Biochemist: The target is a Bacteroidota protein containing a winged helix-turn-helix domain, and the binder is a nanobody, numbered sequentially rather than by an antibody scheme.

Target: MREFIARVRVIFRRNEEKARYSSPQSAQIIIAGLEIDVDKRKVMLRGERIELSPREFELIVLLASNPCRSYSRKQLLSLVWGYDFEGYEHTVNTRINRLRGKIETDVSSPTFILTTWGIGYRFNEEL

Starting binder: QVQLQESGGGLVQPGGSLRLSCAASGTLANLGLLGWYRQAPGKERELVASINRDSNTRYAESVEGRFTISRDNVKNTLYLQMNSLKPEDTAMYYCRDLITNSWGQGTQVTVSS

Computed backbone of the complex, before any changes:
Amino acid sequence: MREFIARVRVIFRRNEEKARYSSPQSAQIIIAGLEIDVDKRKVMLRGERIELSPREFELIVLLASNPCRSYSRKQLLSLVWGYDFEGYEHTVNTRINRLRGKIETDVSSPTFILTTWGIGYRFNEEL
Amino acid sequence: QVQLQESGGGLVQPGGSLRLSCAASGTLANLGLLGWYRQAPGKERELVASINRDSNTRYAESVEGRFTISRDNVKNTLYLQMNSLKPEDTAMYYCRDLITNSWGQGTQVTVSS
């Protein structure tokens, strides 16, 4: 009776791996060398502290805690800035570019924060 | 700025159940990652459960199987269903918006025979 157990666990483990925004006793997200301490509002990348502005921190937490979701610029304005006005979408692009500059090894080939063409931005769910 | 208000706490016997609610007022834009925390007397505040916008949940080991976190996206209300309560669950319970770091004022849960 070999391992019927192993074959069943694959699907469940895949979902568990992608939902890495918390741990027992503390709120942390740890993915591919990026460590987000939500409780202390601190970010480490490969062992080095990364200084983020408040908006950059809120963006990375929102995206990394919802990796299966693409966010339009309008959605990000509303969720992070509280803006519902037209014409401020450039603010999102600017902040995403700054965030990528701080966490991506190559900003022209991002691996953490991806563009979903025609929609907006998402966190890479395949890390 | 989002304001959070917990309700549903109270005194309950061991083995009993309670349902906590957390209502947001003001701007609801930042309900992307929500959590319940608790603080027992003399202890640090600890994460009990969290839920993201897609309803993916995480639980502290001490409550898994007994507590269920959920959210109502229409009402932007966070819930904590607490079953099989134990004296160790006695604490002040807080809801938190983990994106903006906003906290509620707390609701007391007391489990006593």
């Amino acid at each position: 009776m070999r391992e019927f157990i192993a074959r069943v666990r694959v699907i469940f483990r895949r979902n568990e791996e992608k939902a890495r925004y918390s741990s027992p006793q503390s709120a942390q997200i740890i993915i591919a060398g990026l460590e987000i301490d939500v409780d202390k509002r601190k970010v480490m990348l490969r062992g080095e502290r990364i200084e983020l502005s408040p908006r950059e921190f809120e963006l990375i937490v929102l995206l990394a805690s919802n990796p299966c979701r693409s966010y339009s610029r309008k959605q990000l304005l509303s969720l992070v800035w509280g803006y519902d006005f037209e014409g401020y979408e450039h603010t999102v692009n600017t902040r995403i570019n700054r965030l990528r500059g701080k966490i991506e090894t190559d900003v022209s080939s991002p691996t953490f924060i991806l563009t979903t063409w025609g929609i907006g931005y998402r966190f890479n769910e395949e890390l | 700025q989002v304001q959070l208000q917990e309700s549903g706490g109270g005194l309950v016997q061991p083995g009993g159940s309670l349902r906590l609610s957390c209502a947001a007022s003001g701007t609801l834009a930042n309900l992307g990652l929500l959590g319940w925390y608790r603080q027992a007397p003399g202890k640090e505040r600890e994460l009990v459960a969290s839920i993201n916008r897609d309803s993916n949940t995480r639980y502290a080991e001490s409550v898994e199987g007994r507590f269920t976190i959920s959210r109502d996206n229409v009402k932007n209300t966070l819930y904590l269903q607490m079953n099989s309560l134990k004296p160790e669950d006695t604490a002040m319970y807080y809801c938190r918006d983990l994106i903006t770091n906003s906290w509620g004022q707390g609701t007391q849960v007391t489990v006593s025979s």

Where is the site?

Structural biologist: It spans the target's helical residues E58, V61, L62, S65 and L79, R41 on a strand, and loops carrying P24 to A27, V38, D39, N66, R69 and Y71. All structures and binding effects here, however plausible, are computed rather than measured. Each candidate is compared with the template, the best binder so far.

Biochemist: D54 in the binder's CDR2 forms a salt bridge with target R69. I99 in CDR3 hydrogen-bonds through the backbone to R41 and lies against E58, V61 and L62. Do D54→I and I99→E help or harm?

Structural biologist: They harm predicted binding greatly, and no reliable pose emerges. Losing a salt bridge and putting a carboxylate beside target E58 could each be responsible.

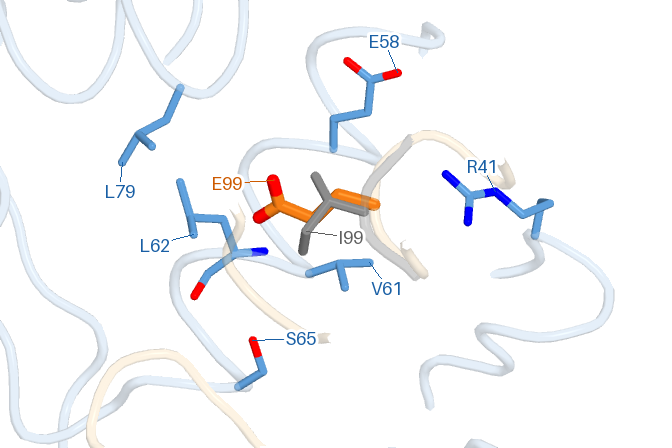
I99→E on the template's pose near target R41, E58, V61 and L62, with the old side chain gray, the new orange and target residues blue. In every panel, a dashed line is a polar contact in that particular model; a bond that most other predictions lack is treated as absent in the text.

Biochemist: G32 in CDR1 makes a backbone hydrogen bond to target N66. Does G32→P compromise recognition?

Structural biologist: Yes, predicted recognition suffers. Proline touches target L62, but the hydrogen bond disappears, which may outweigh that gain in this template.

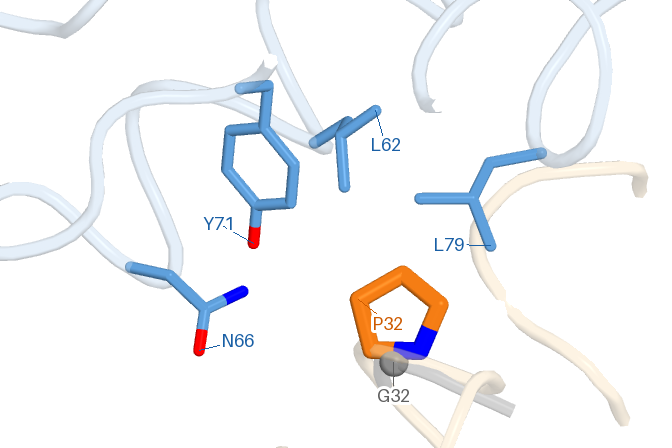
G32→P near target L62, N66 and L79, with the old binder laid onto the new pose.

Biochemist: CDR3's L98 rests on target V38 and makes a backbone hydrogen bond to R41. Is L98→Q bad news?

Structural biologist: Yes, very bad news for predicted binding, with no convincing pose. A polar amide is probably a poor partner for valine's hydrocarbon surface.

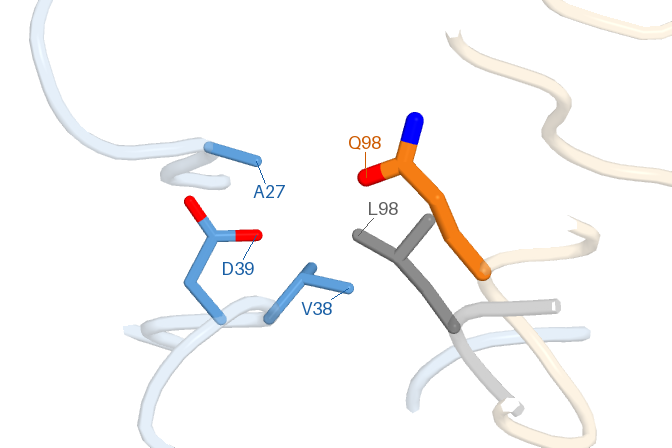
L98→Q near target A27, V38 and D39.

Biochemist: N101, also in CDR3, leans on target R41. Is N101→Y tolerated?

Structural biologist: No, predicted affinity falls sharply and the placement becomes uncertain. The space beside R41 may suit only a compact side chain.

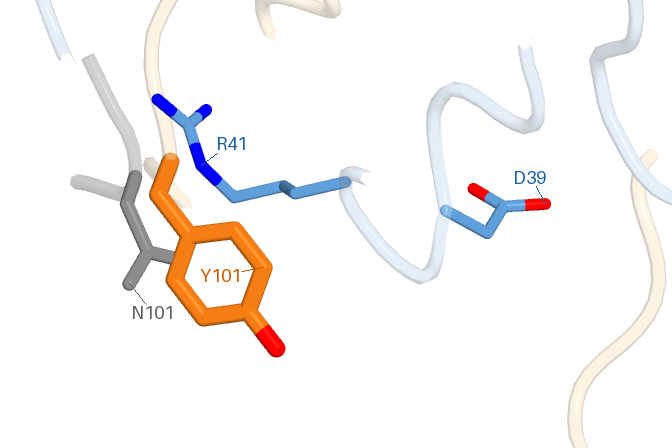
N101→Y near target D39 and R41.

Biochemist: CDR2's N56 has no consistent contact with the target. Does N56→S make a better or worse binder?

Structural biologist: A much worse one in the predictions, without a dependable pose. The contacts don't explain why.

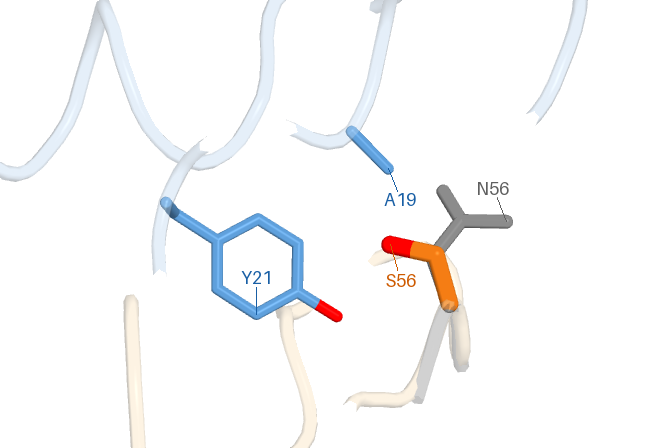
N56→S on the template's pose near target A19 and Y21.

Biochemist: CDR2's R53 makes a backbone hydrogen bond to target N66 and lies against the similarly charged R69. I99 still meets R41, E58, V61 and L62. Do R53→M and I99→V help or harm?

Structural biologist: They help predicted binding greatly, and this becomes the template. Both backbone bonds survive. M53 nestles against target N66, R69 and Y71, while V99 keeps E58 and L62 but leaves V61. Relief of repulsion with R69 is plausible, though neither replacement is isolated.

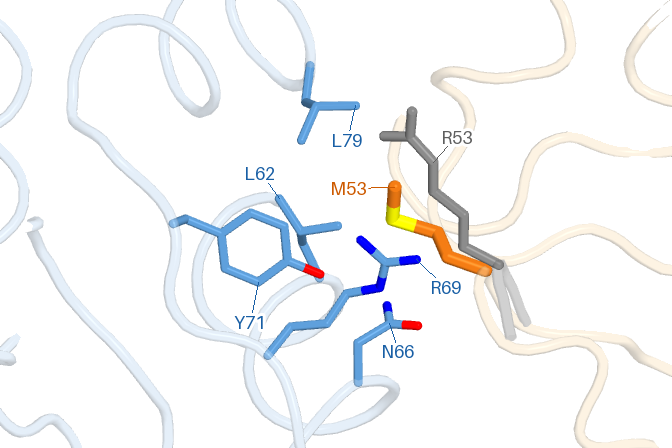
R53→M near target N66, R69 and Y71, with the old binder laid onto the new pose.

Biochemist: In this template, CDR2's R58 touches target V10 and F12, and G32 still bonds to N66. Do G32→P and R58→K compromise recognition?

Structural biologist: Yes, recognition is predicted to weaken. Yet P32 keeps the N66 bond and adds target L62 and L79, and K58 retains V10 and F12. These contacts leave the decline unexplained.

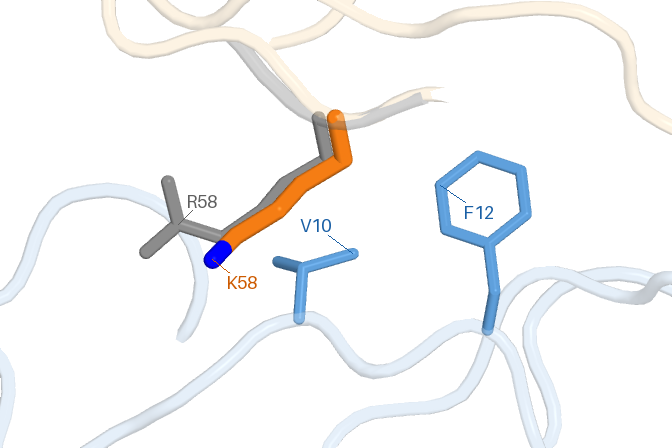
R58→K near target V10 and F12.

Biochemist: L28 in CDR1 makes no lasting target contact. Is L28→D bad news?

Structural biologist: No, good news: predicted binding rises, and D28 joins the template. It makes no lasting contact either, so any benefit is presumably indirect, perhaps through loop shape or overall charge.

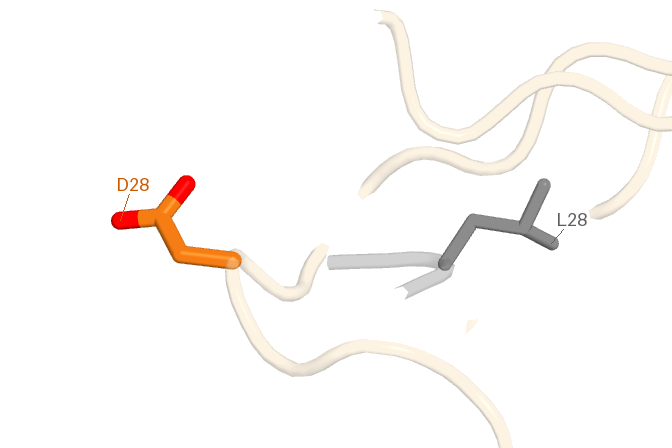
L28→D, with the old binder laid onto the new pose and no target residue close enough to draw.

Biochemist: Back to G32 and its backbone bond to target N66. Is G32→E tolerated?

Structural biologist: No, much of the predicted affinity is lost, along with any clear pose. A long, charged side chain probably fits poorly near target L62 and L79.

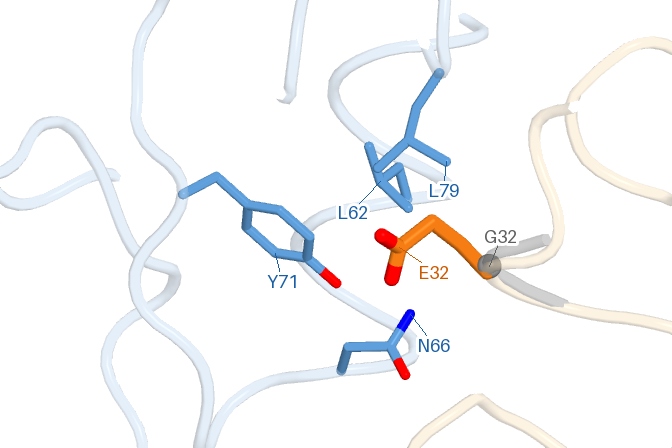
G32→E on the template's pose near target L62, N66, Y71 and L79.

Biochemist: M53 contacts target N66, R69 and Y71, and L98 contacts V38 and R41. Do M53→F and L98→I give a better or worse binder?

Structural biologist: A far worse one, as modelled. I98 preserves leucine's contacts. F53 keeps its backbone bond and R69 but no longer packs against N66 or Y71, and binder G32 loses its bond to N66. The rigid ring may fit less well than flexible methionine, though I98 could contribute.

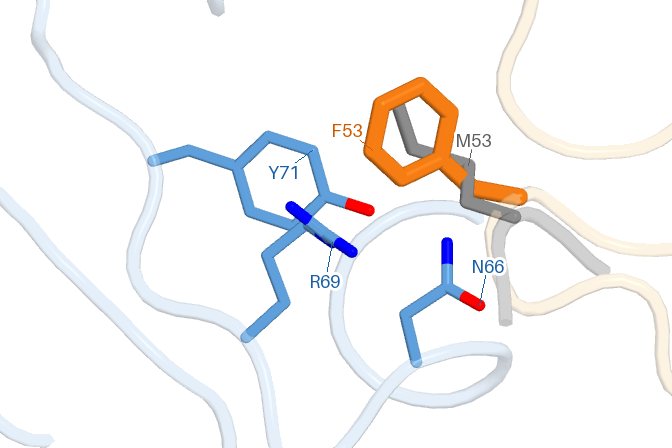
M53→F near target N66, R69 and Y71.

Biochemist: G32 bonds to target N66, while CDR2's R58 and Y59 have no stable target contacts in the current template. Do G32→P, R58→K and Y59→L help or harm?

Structural biologist: They help predicted binding, and all enter the template. P32 keeps the N66 bond and rests against target L62 and L79. K58 and L59 make no stable contacts, and binder M53 loses Y71. The proline and lysine pair fared worse earlier, so L59, the inherited D28 or their combination may make the difference.

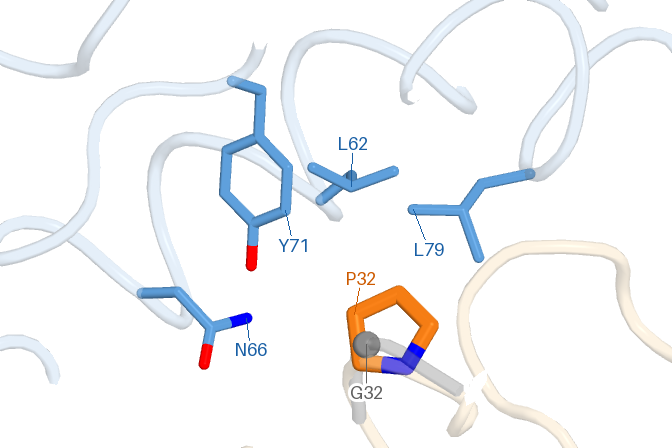
G32→P near target L62, N66, Y71 and L79.

Biochemist: CDR2's S50 has no regular target partner. CDR3's R96 forms a salt bridge with target D39, close to the positive R41, which N101 touches. Do S50→N, R96→Y and N101→Q compromise recognition?

Structural biologist: Yes, severely in the predictions, leaving no trustworthy pose. Tyrosine cannot replace the salt bridge and glutamine lengthens position 101, but the blame can't be apportioned.

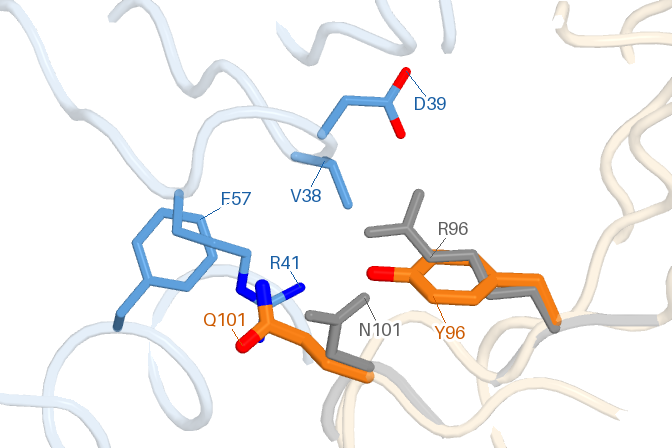
R96→Y and N101→Q on the template's pose near target V38, D39 and R41.

Biochemist: In CDR1, A29 grazes target L79 and L33 sits against S65. N101 still meets R41. Are A29→V, L33→S and N101→E bad news?

Structural biologist: Yes, predicted binding suffers badly, and the pose is unresolved. Serine offers little packing surface, and glutamate might be too long despite R41's opposite charge. The valine could matter too.

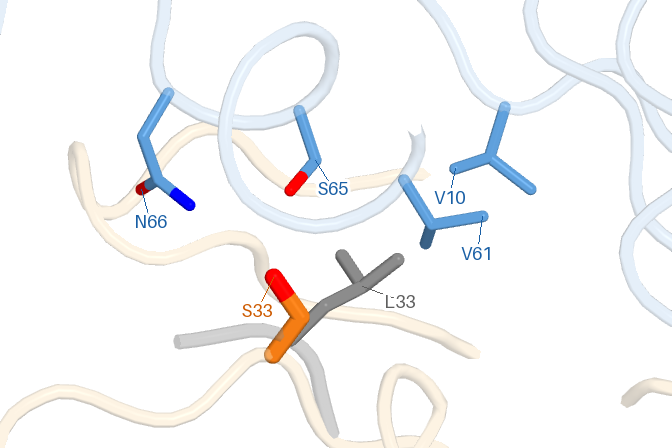
L33→S on the template's pose near target V61, S65 and N66.

Biochemist: Take L33 alone, against target S65. Is L33→Y tolerated?

Structural biologist: Yes, and predicted affinity even improves, so Y33 is carried forward. It keeps S65 and reaches target V61. The longer aromatic side chain probably covers helix surface that leucine leaves open.

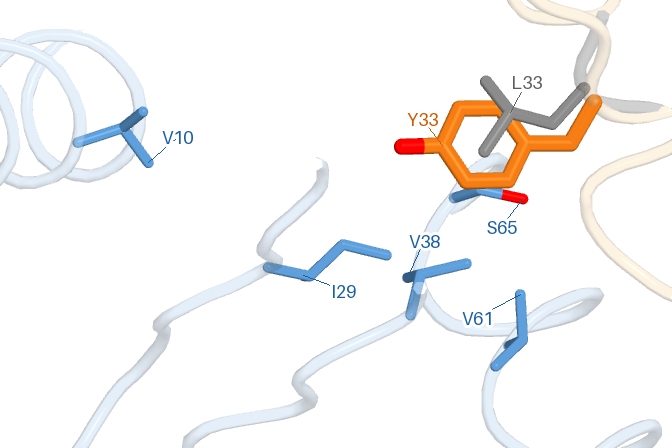
L33→Y near target I29, V38, V61 and S65.

Biochemist: Y33 now covers target V61 and S65, and R96 pairs with D39. Do Y33→A and R96→H give a better or worse binder?

Structural biologist: A much worse one by prediction, with no settled pose. Alanine removes the ring, and the shorter, mostly neutral histidine is unlikely to sustain the salt bridge. Either could account for it.

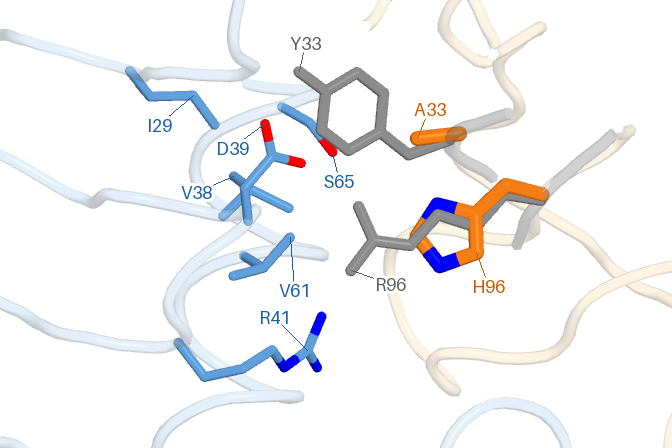
Y33→A and R96→H on the template's pose near target D39, R41, V61 and S65.

Biochemist: CDR2's N52 hydrogen-bonds to the backbone of target S65, and D54 pairs with R69. Do N52→S and D54→N help or harm?

Structural biologist: They harm predicted binding greatly. S52 only brushes S65 and N66, and N54 offers R69 a hydrogen bond in place of the salt bridge. Binder M53 stops packing against N66, although A29 settles onto target L79. Weakened polar anchoring of CDR2 is the likely cause, with each replacement's share unknown.

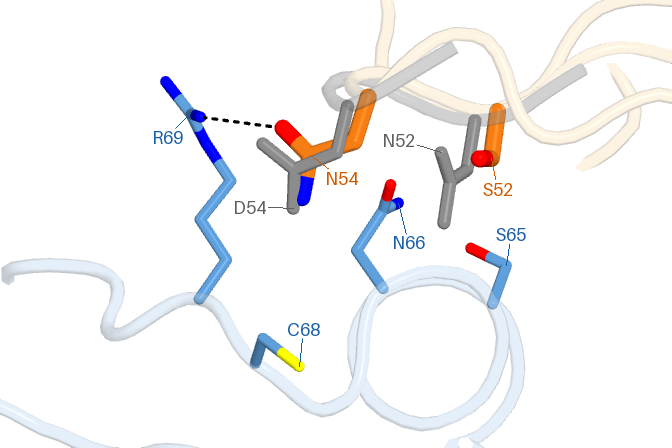
N52→S and D54→N near target S65, N66, C68 and R69.

Biochemist: Again Y33, lying on target V61 and S65. Does Y33→I compromise recognition?

Structural biologist: Yes, predicted recognition drops steeply. I33 keeps S65 but misses V61, and binder L98 loses its backbone bond to target R41. Leucine also misses V61, so isoleucine's branching next to the backbone may additionally disturb the fit.

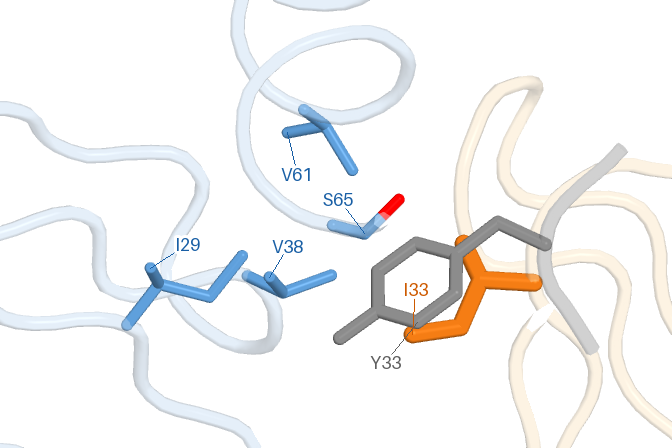
Y33→I near target I29, V38, V61 and S65.

Biochemist: Which design is best overall?

Structural biologist: The template carrying L28→D, G32→P, L33→Y, R53→M, R58→K, Y59→L and I99→V. Its modelled interface is confident, and it is predicted to bind far better than the starting nanobody.

Final binder: QVQLQESGGGLVQPGGSLRLSCAASGTDANLPYLGWYRQAPGKERELVASINMDSNTKLAESVEGRFTISRDNVKNTLYLQMNSLKPEDTAMYYCRDLVTNSWGQGTQVTVSS

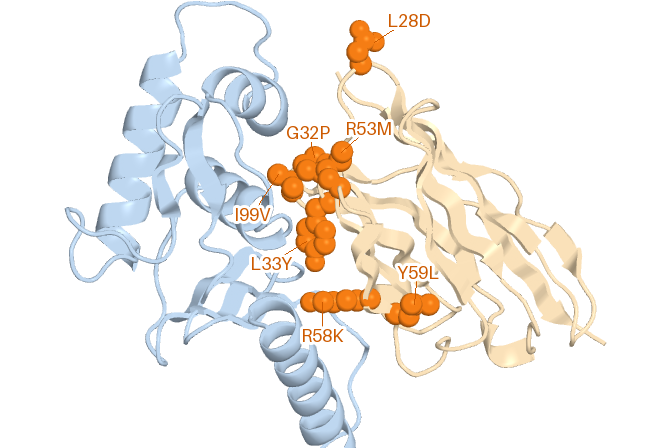
The final complex, with the target pale blue, the binder pale orange and side chains that differ from the start as orange spheres.

Biochemist: So what does this target want from a binder?

Structural biologist: The predictions favor nonpolar packing framed by polar anchors. Binder R96 and D54 form salt bridges with target D39 and R69, N52 bonds to the S65 backbone, and backbone bonds link positions 32 and 53 to N66, and 98 and 99 to R41. In the framework, Y37 bonds to target D39, L47 lies along Q25 to A27, and A60 touches Q25.

For packing, they favor tyrosine at 33 over target V61 and S65, leucine at 98 on V38, and compact asparagine at 101 beside R41. Flexible, neutral methionine at 53 and valine at 99 are favored as a pair. Proline at 32 meets L62 and L79 but comes out ahead only alongside other replacements.

They disfavor glutamate at 32, glutamine at 98, isoleucine at 33 and tyrosine at 101. Candidates that give up either salt bridge or enlarge position 101 also fare poorly, though mostly with several replacements at once. Even positions without lasting contacts deserve care: the predictions favor aspartate at 28 and keeping asparagine at 56.